Scientist: A phenylalanine juts from the long first helix of our target, a helix-turn-helix protein from Lentisphaerota.
The target sequence is: MKTDKELKIEVKQFATNIDRLAAEQKAARKARLEAPENAEAVERIQSAMEIAEQLYKARKEANITQKELAERLNTSQAAIARMERGRLNLTIQTVIRYAAACGKKVAIL
The starting minibinder is: MSEEDIEEIVNSMARLFGVEEEPLSSAELSMLKRLRERLRKNGEKTLAKLKEAFKEAEETGSTDPFYDESVFGGELDDN

Predicted complex (target, then binder):
Amino acid sequence: MKTDKELKIEVKQFATNIDRLAAEQKAARKARLEAPENAEAVERIQSAMEIAEQLYKARKEANITQKELAERLNTSQAAIARMERGRLNLTIQTVIRYAAACGKKVAIL
Amino acid sequence: MSEEDIEEIVNSMARLFGVEEEPLSSAELSMLKRLRERLRKNGEKTLAKLKEAFKEAEETGSTDPFYDESVFGGELDDN
Repeated sequence: MKTDKELKIEVKQFATNIDRLAAEQKAARKARLEAPENAEAVERIQSAMEIAEQLYKARKEANITQKELAERLNTSQAAIARMERGRLNLTIQTVIRYAAACGKKVAIL
Repeated sequence: MSEEDIEEIVNSMARLFGVEEEPLSSAELSMLKRLRERLRKNGEKTLAKLKEAFKEAEETGSTDPFYDESVFGGELDDN
């Protein structure tokens, strides 16, 4: 069991490490978004984020865990987490299966 | 773990999440809320899990390890 002083040092070190990682991610993101050939990639990222937000909300409204949804879809909990982050270019089949497992339908209006 | 320590951890994670998405997604906001609760419940165990996720994130160059509800939230991780 760590003392309060030892734990405070560990907390500070962790936060410093996270800020370093954030700086690296910020530089990488800036490089991706400023390249001229990436205009379509930026639009794809934004659309993926919007889809992921709707998937997350569908699961929460269905009141099921990532693990439960993963079991329903015969996949891993890590895969569900990645789908919900908007970092994957999801197939429409995957989106439909996810939504159906949450009691939802996908529509083009 | 003091409230000051908890907020230092949570604020650092919020800064990390804000790099990729601005504003934070509902999933990210929910994760930060659960993280705060878990740090209050068992700060040492939770910090250890965060350090493992950081090591994986550093190795892969991805923040994905921080979004896993099996590690940081959800009913299955409440032992």

Colleague: That is target F14, surrounded by binder I9, M13, L47 and L50. All structures and binding effects here are computed estimates, untested by experiment.

Scientist: Each mutant changes the incumbent, the best binder so far. D5 forms a salt bridge with target K8 and touches V11, while Y67 rests on target R85. D5P+Y67G would impair recognition. True?

Colleague: Not true; predicted recognition stays steady, so the starting design remains. P5 lies against K8 and V11, and G67 grazes Q77 and A78. Neither original side chain seems essential here.

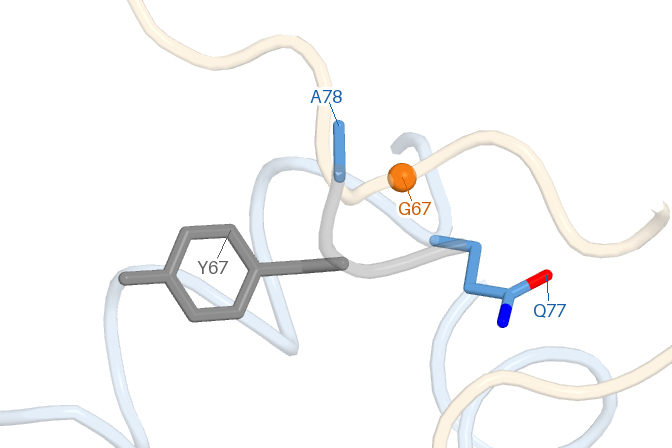
Y67G near target Q77 and A78, with the old side chain gray, the new residue orange and the target blue. The close-ups each come from a single predicted structure, whose polar contacts are dashed; the discussion ignores those that don't recur across predictions.

Scientist: S25 brushes target E53, and S30 brushes Y56. Does S25Y+S30V improve recognition?

Colleague: No, predicted recognition worsens. Y25 grazes target R85, V30 makes no lasting contact, and the binder shifts, costing S26 its backbone hydrogen bond to target E53. Small polar residues may fit better here.

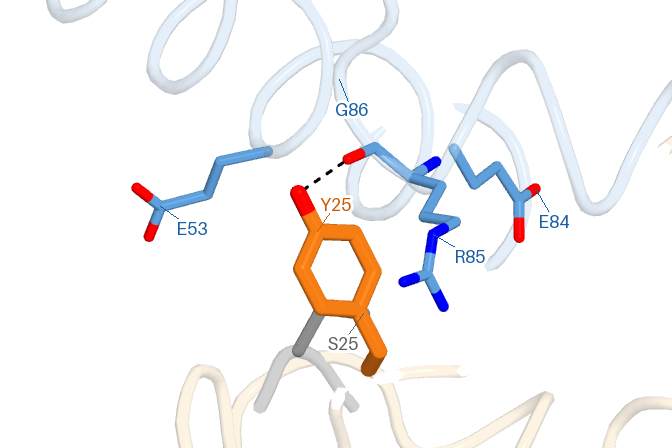
S25Y with target E53, E84 and R85.

Scientist: L50 sits on target F14, and D68 skims Q77. If the incumbent acquires L50M+D68E, which way does binding move?

Colleague: Probably nowhere; the prediction is flat, and the incumbent stays. M50 still covers F14, and E68 only skims Q77 and A78. Both changes conserve the chemistry.

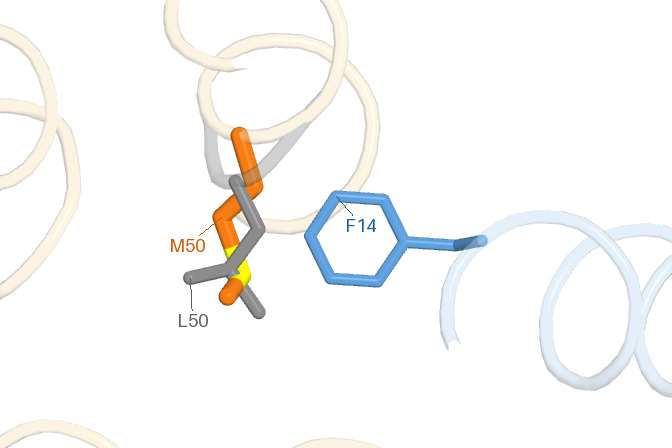
L50M beside target F14.

Scientist: R15 pairs with target D19, and E58 with target R20. Does R15L+E58V hold on as well as before?

Colleague: No, it is predicted to hold less well. L15 hardly reaches D19 and A22, and V58 has no stable partner. Losing two salt bridges is the likely cost.

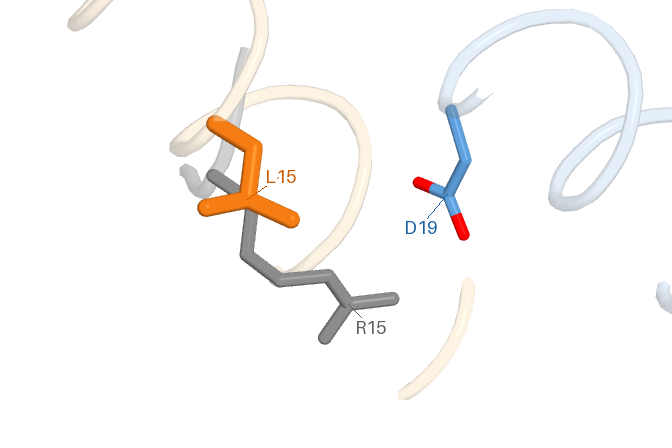
R15L beside target D19.

Scientist: D5 pairs with target K8 and touches V11, while E22 has no regular partner. D5N+E22W would impair recognition. True?

Colleague: Not true; predicted recognition improves, making this the incumbent. N5 keeps only V11, while W22 settles against target R29, I45 and R87. A broad ring suits isoleucine and the long stems of arginines, which may explain the gain, though the changes come together.

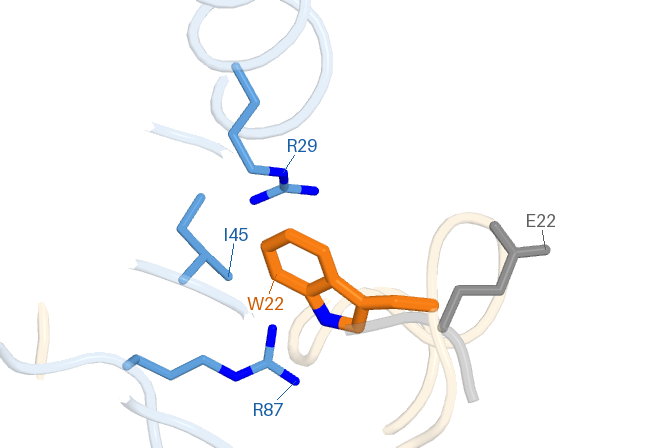
E22W with target R29, I45 and R87.

Scientist: M1 touches target L7, and L50 touches F14. Does M1Y+L50M improve recognition?

Colleague: No, it worsens in the model. Both keep their partners, but binder I9 and M13 leave F14. Since L50M is tolerated in an earlier pairing, I tentatively suspect the tyrosine.

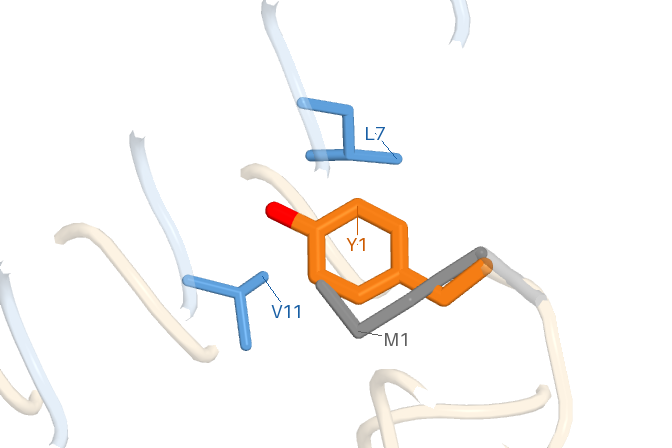
M1Y with target L7 and V11.

Scientist: F17's backbone hydrogen-bonds to target R87, and L50 lies on F14. Where would F17M+L50M take binding?

Colleague: Most likely nowhere, so the incumbent stands. M17 keeps the bond, which needs no particular side chain, and M50 keeps F14. I9 and M13 again leave F14, so that loss alone hardly explains the previous result.

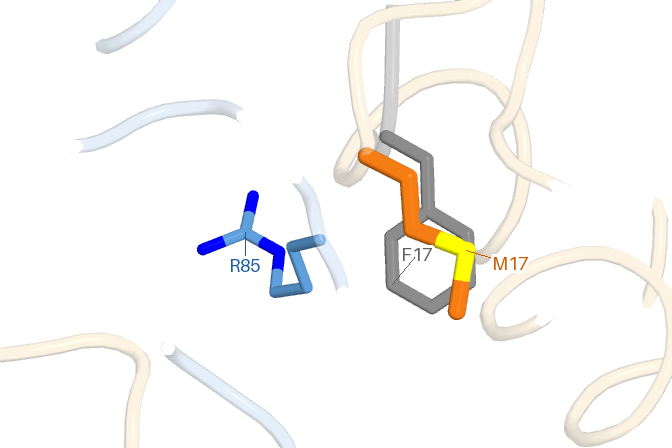
F17M near target R85.

Scientist: R15 bridges to target D19, and L50 meets F14. Does R15E+L50F hold on equally well?

Colleague: No, its predicted hold is far weaker. E15 grazes target A22 and R29, F50 stays on F14, and the binder shifts. An acid facing D19 should be repelled, and the larger ring may add crowding.

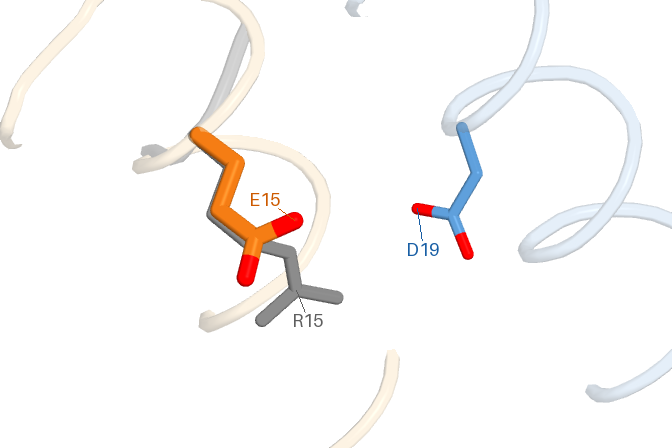
R15E near target D19.

Scientist: A27 nestles against target Y56 and E84. A27R would impair recognition. True?

Colleague: True, and severely, by prediction. R27 touches the same pair, but binder S25 loses its hydrogen bond to the backbone of target R85, and S26 leaves Y56. The spot probably lacks room for arginine.

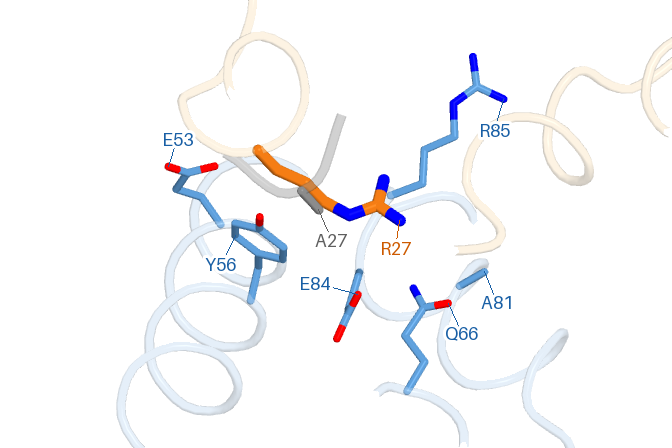
A27R among target E53, Y56, E84 and R85.

Scientist: D64 pairs with target R82, and E69 touches Q77. Does D64E+E69R improve recognition?

Colleague: No; predicted recognition is unaffected, and the incumbent stays. E64 preserves the salt bridge and R69 still touches Q77, a neutral partner that plausibly accepts either charge.

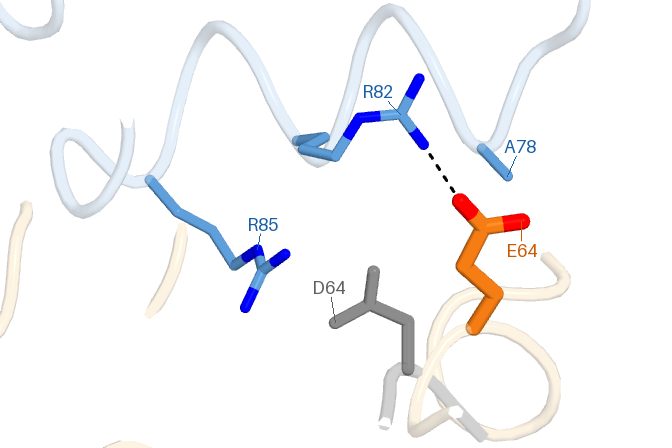
D64E with target A78, R82 and R85.

Scientist: G74, in a loop, just reaches target T65. Which way would G74P move binding?

Colleague: Upward, most likely, and it becomes the incumbent. P74 has no persistent target contact, but the backbones of binder Y67 and E69 gain hydrogen bonds to target Q77, and W22 reaches target P36. Proline may help by stiffening the loop.

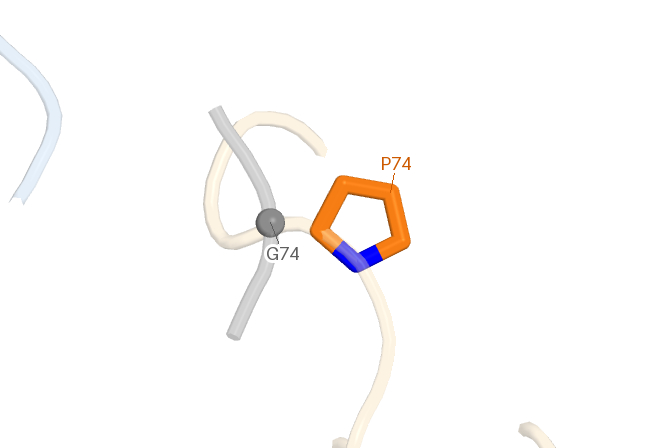
G74P, with no target residue close enough to draw.

Scientist: W22 lies on target P36, I45 and R87, and A27 on Y56 and E84. Does W22G+A27R hold on as well?

Colleague: No, far less well in the model. G22 loses those contacts and the binder shifts, although R27 keeps Y56 and pairs with target E53. A27R is already damaging alone, so the missing ring's share is unclear.

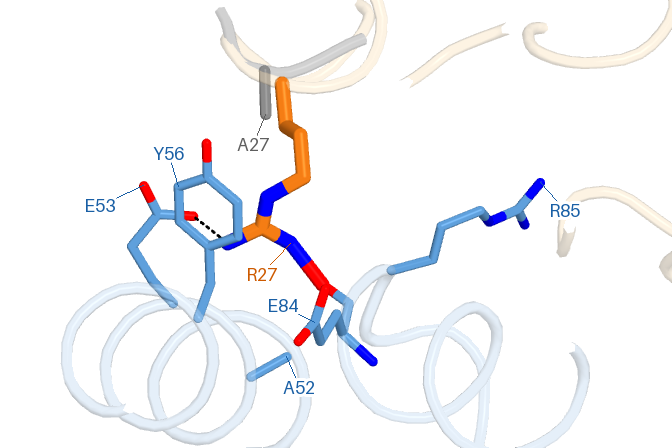
A27R with target E53, Y56, E84 and R85.

Scientist: R15 pairs with target D19, while L16 contacts I18, L21 and A22. R15Y+L16F would impair recognition. True?

Colleague: True, the predicted loss is large. Y15 rests on D19 and A22 without a salt bridge, and F16 keeps leucine's partners. The missing charge, the added bulk or both could be responsible.

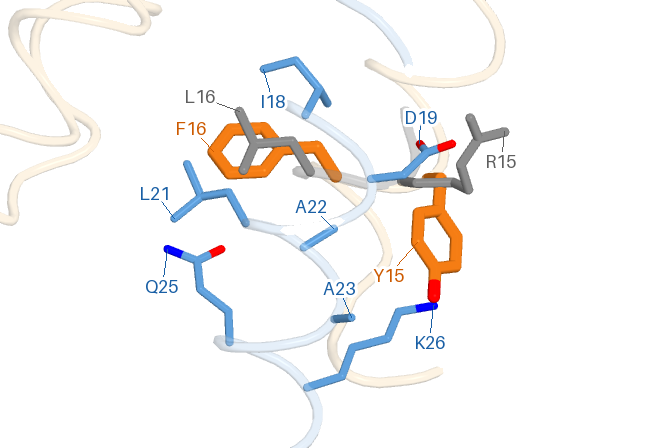
R15Y+L16F with target I18, D19, L21 and A22.

Scientist: I9 lies against target V11 and F14. Does I9P improve recognition?

Colleague: No, predicted recognition worsens sharply. P9 loses both contacts, the binder shifts, and its N5 and E8 leave target V11. Proline lacks the amide hydrogen a helix needs, so it probably distorts this one.

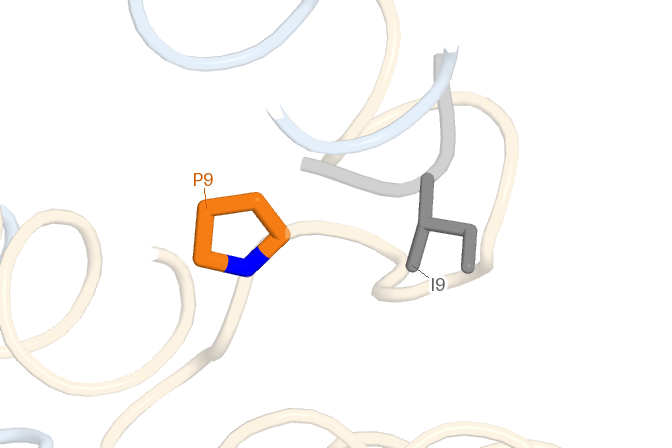
I9P, with no target residue close enough to draw.

Scientist: E58 only brushes target R20 in this incumbent. Where would E58A take binding?

Colleague: Downward, most likely. A58 has no lasting contact, and binder W22 leaves target P36. Even a loose attraction to R20 may matter, consistent with the earlier mutant carrying E58V.

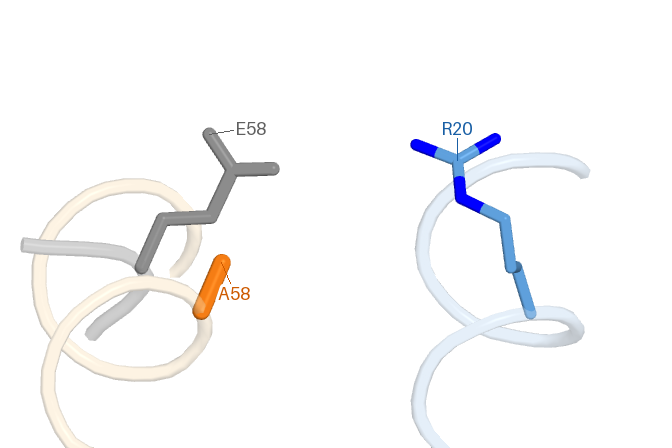
E58A near target R20.

Scientist: E56 has no regular target contact, and D64 pairs with R82. Does E56K+D64E hold on as well?

Colleague: No, it is expected to hold less well. K56 stays out of contact and E64 keeps R82, while binder Y67 leaves target A81. The contacts offer little explanation, though added positive charge may suit this basic site poorly.

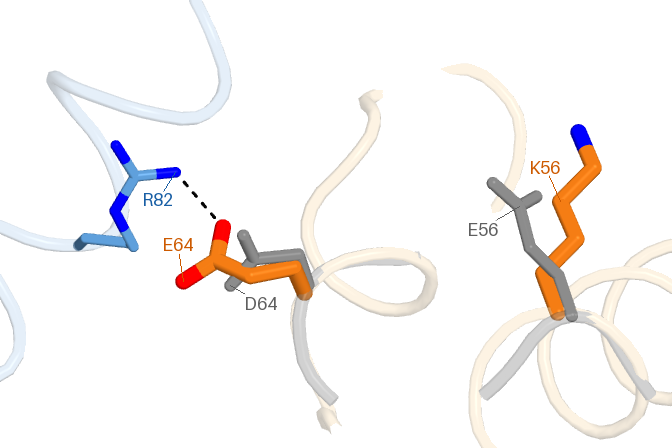
E56K+D64E, with target R82 shown.

Scientist: S12 touches target A15 and I18, and T63 touches Q25. S12A+T63I would impair recognition. True?

Colleague: Not true; predicted recognition improves, giving a new incumbent. A12 keeps both partners, and I63 adds target L21 to Q25. Each trades a hydroxyl for a nonpolar side chain by a hydrophobic surface, and alanine favors helices, so either could contribute.

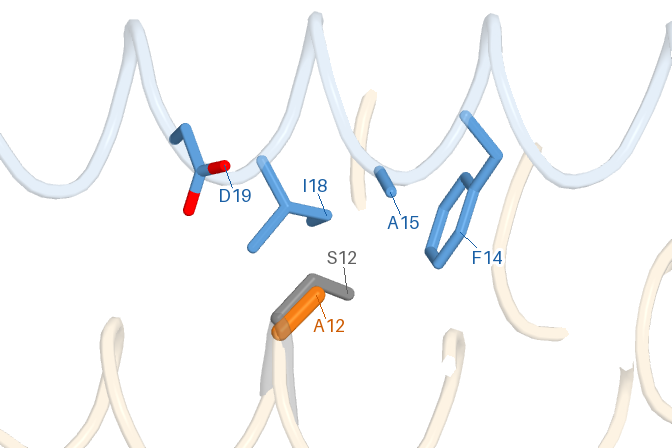
S12A with target F14, A15, I18 and D19.

Scientist: Which design is best overall?

Colleague: That one, carrying D5N+S12A+E22W+T63I+G74P. Its predicted binding is far better than the starting design's, with a confidently modeled interface.
Its sequence is: MSEENIEEIVNAMARLFGVEEWPLSSAELSMLKRLRERLRKNGEKTLAKLKEAFKEAEETGSIDPFYDESVFGPELDDN

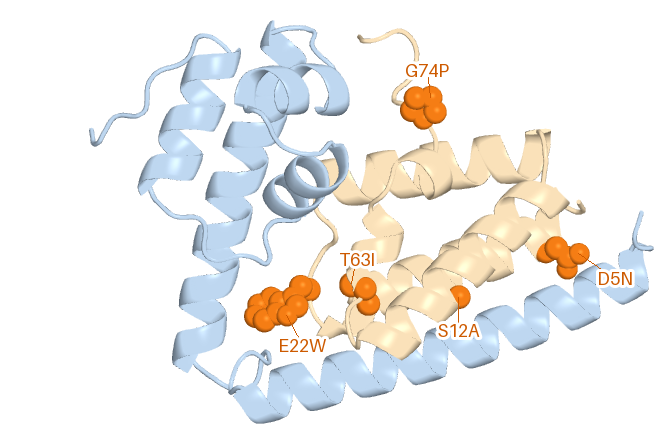
The final complex, with the target pale blue, the binder pale orange and changed side chains as orange spheres.

Scientist: What does this target want from a binder?

Colleague: The predictions favor a nonpolar face against target V11, F14, A15, I18 and L21, supplied by binder I9, A12, M13, L16, L47, L50, F54 and I63. Around it they favor complementary charges: R15 for target D19, E58 for R20, and an acid at 64 near R82. They also favor a large aromatic at 22 by target I45 and R87, a small residue at 27 against Y56, and proline in the loop at 74. They argue against proline at 9, arginine at 27 and removing the acid at 58. Replacing R15, or adding bulk at 16 or 25, also looks risky, though that evidence comes only from paired changes.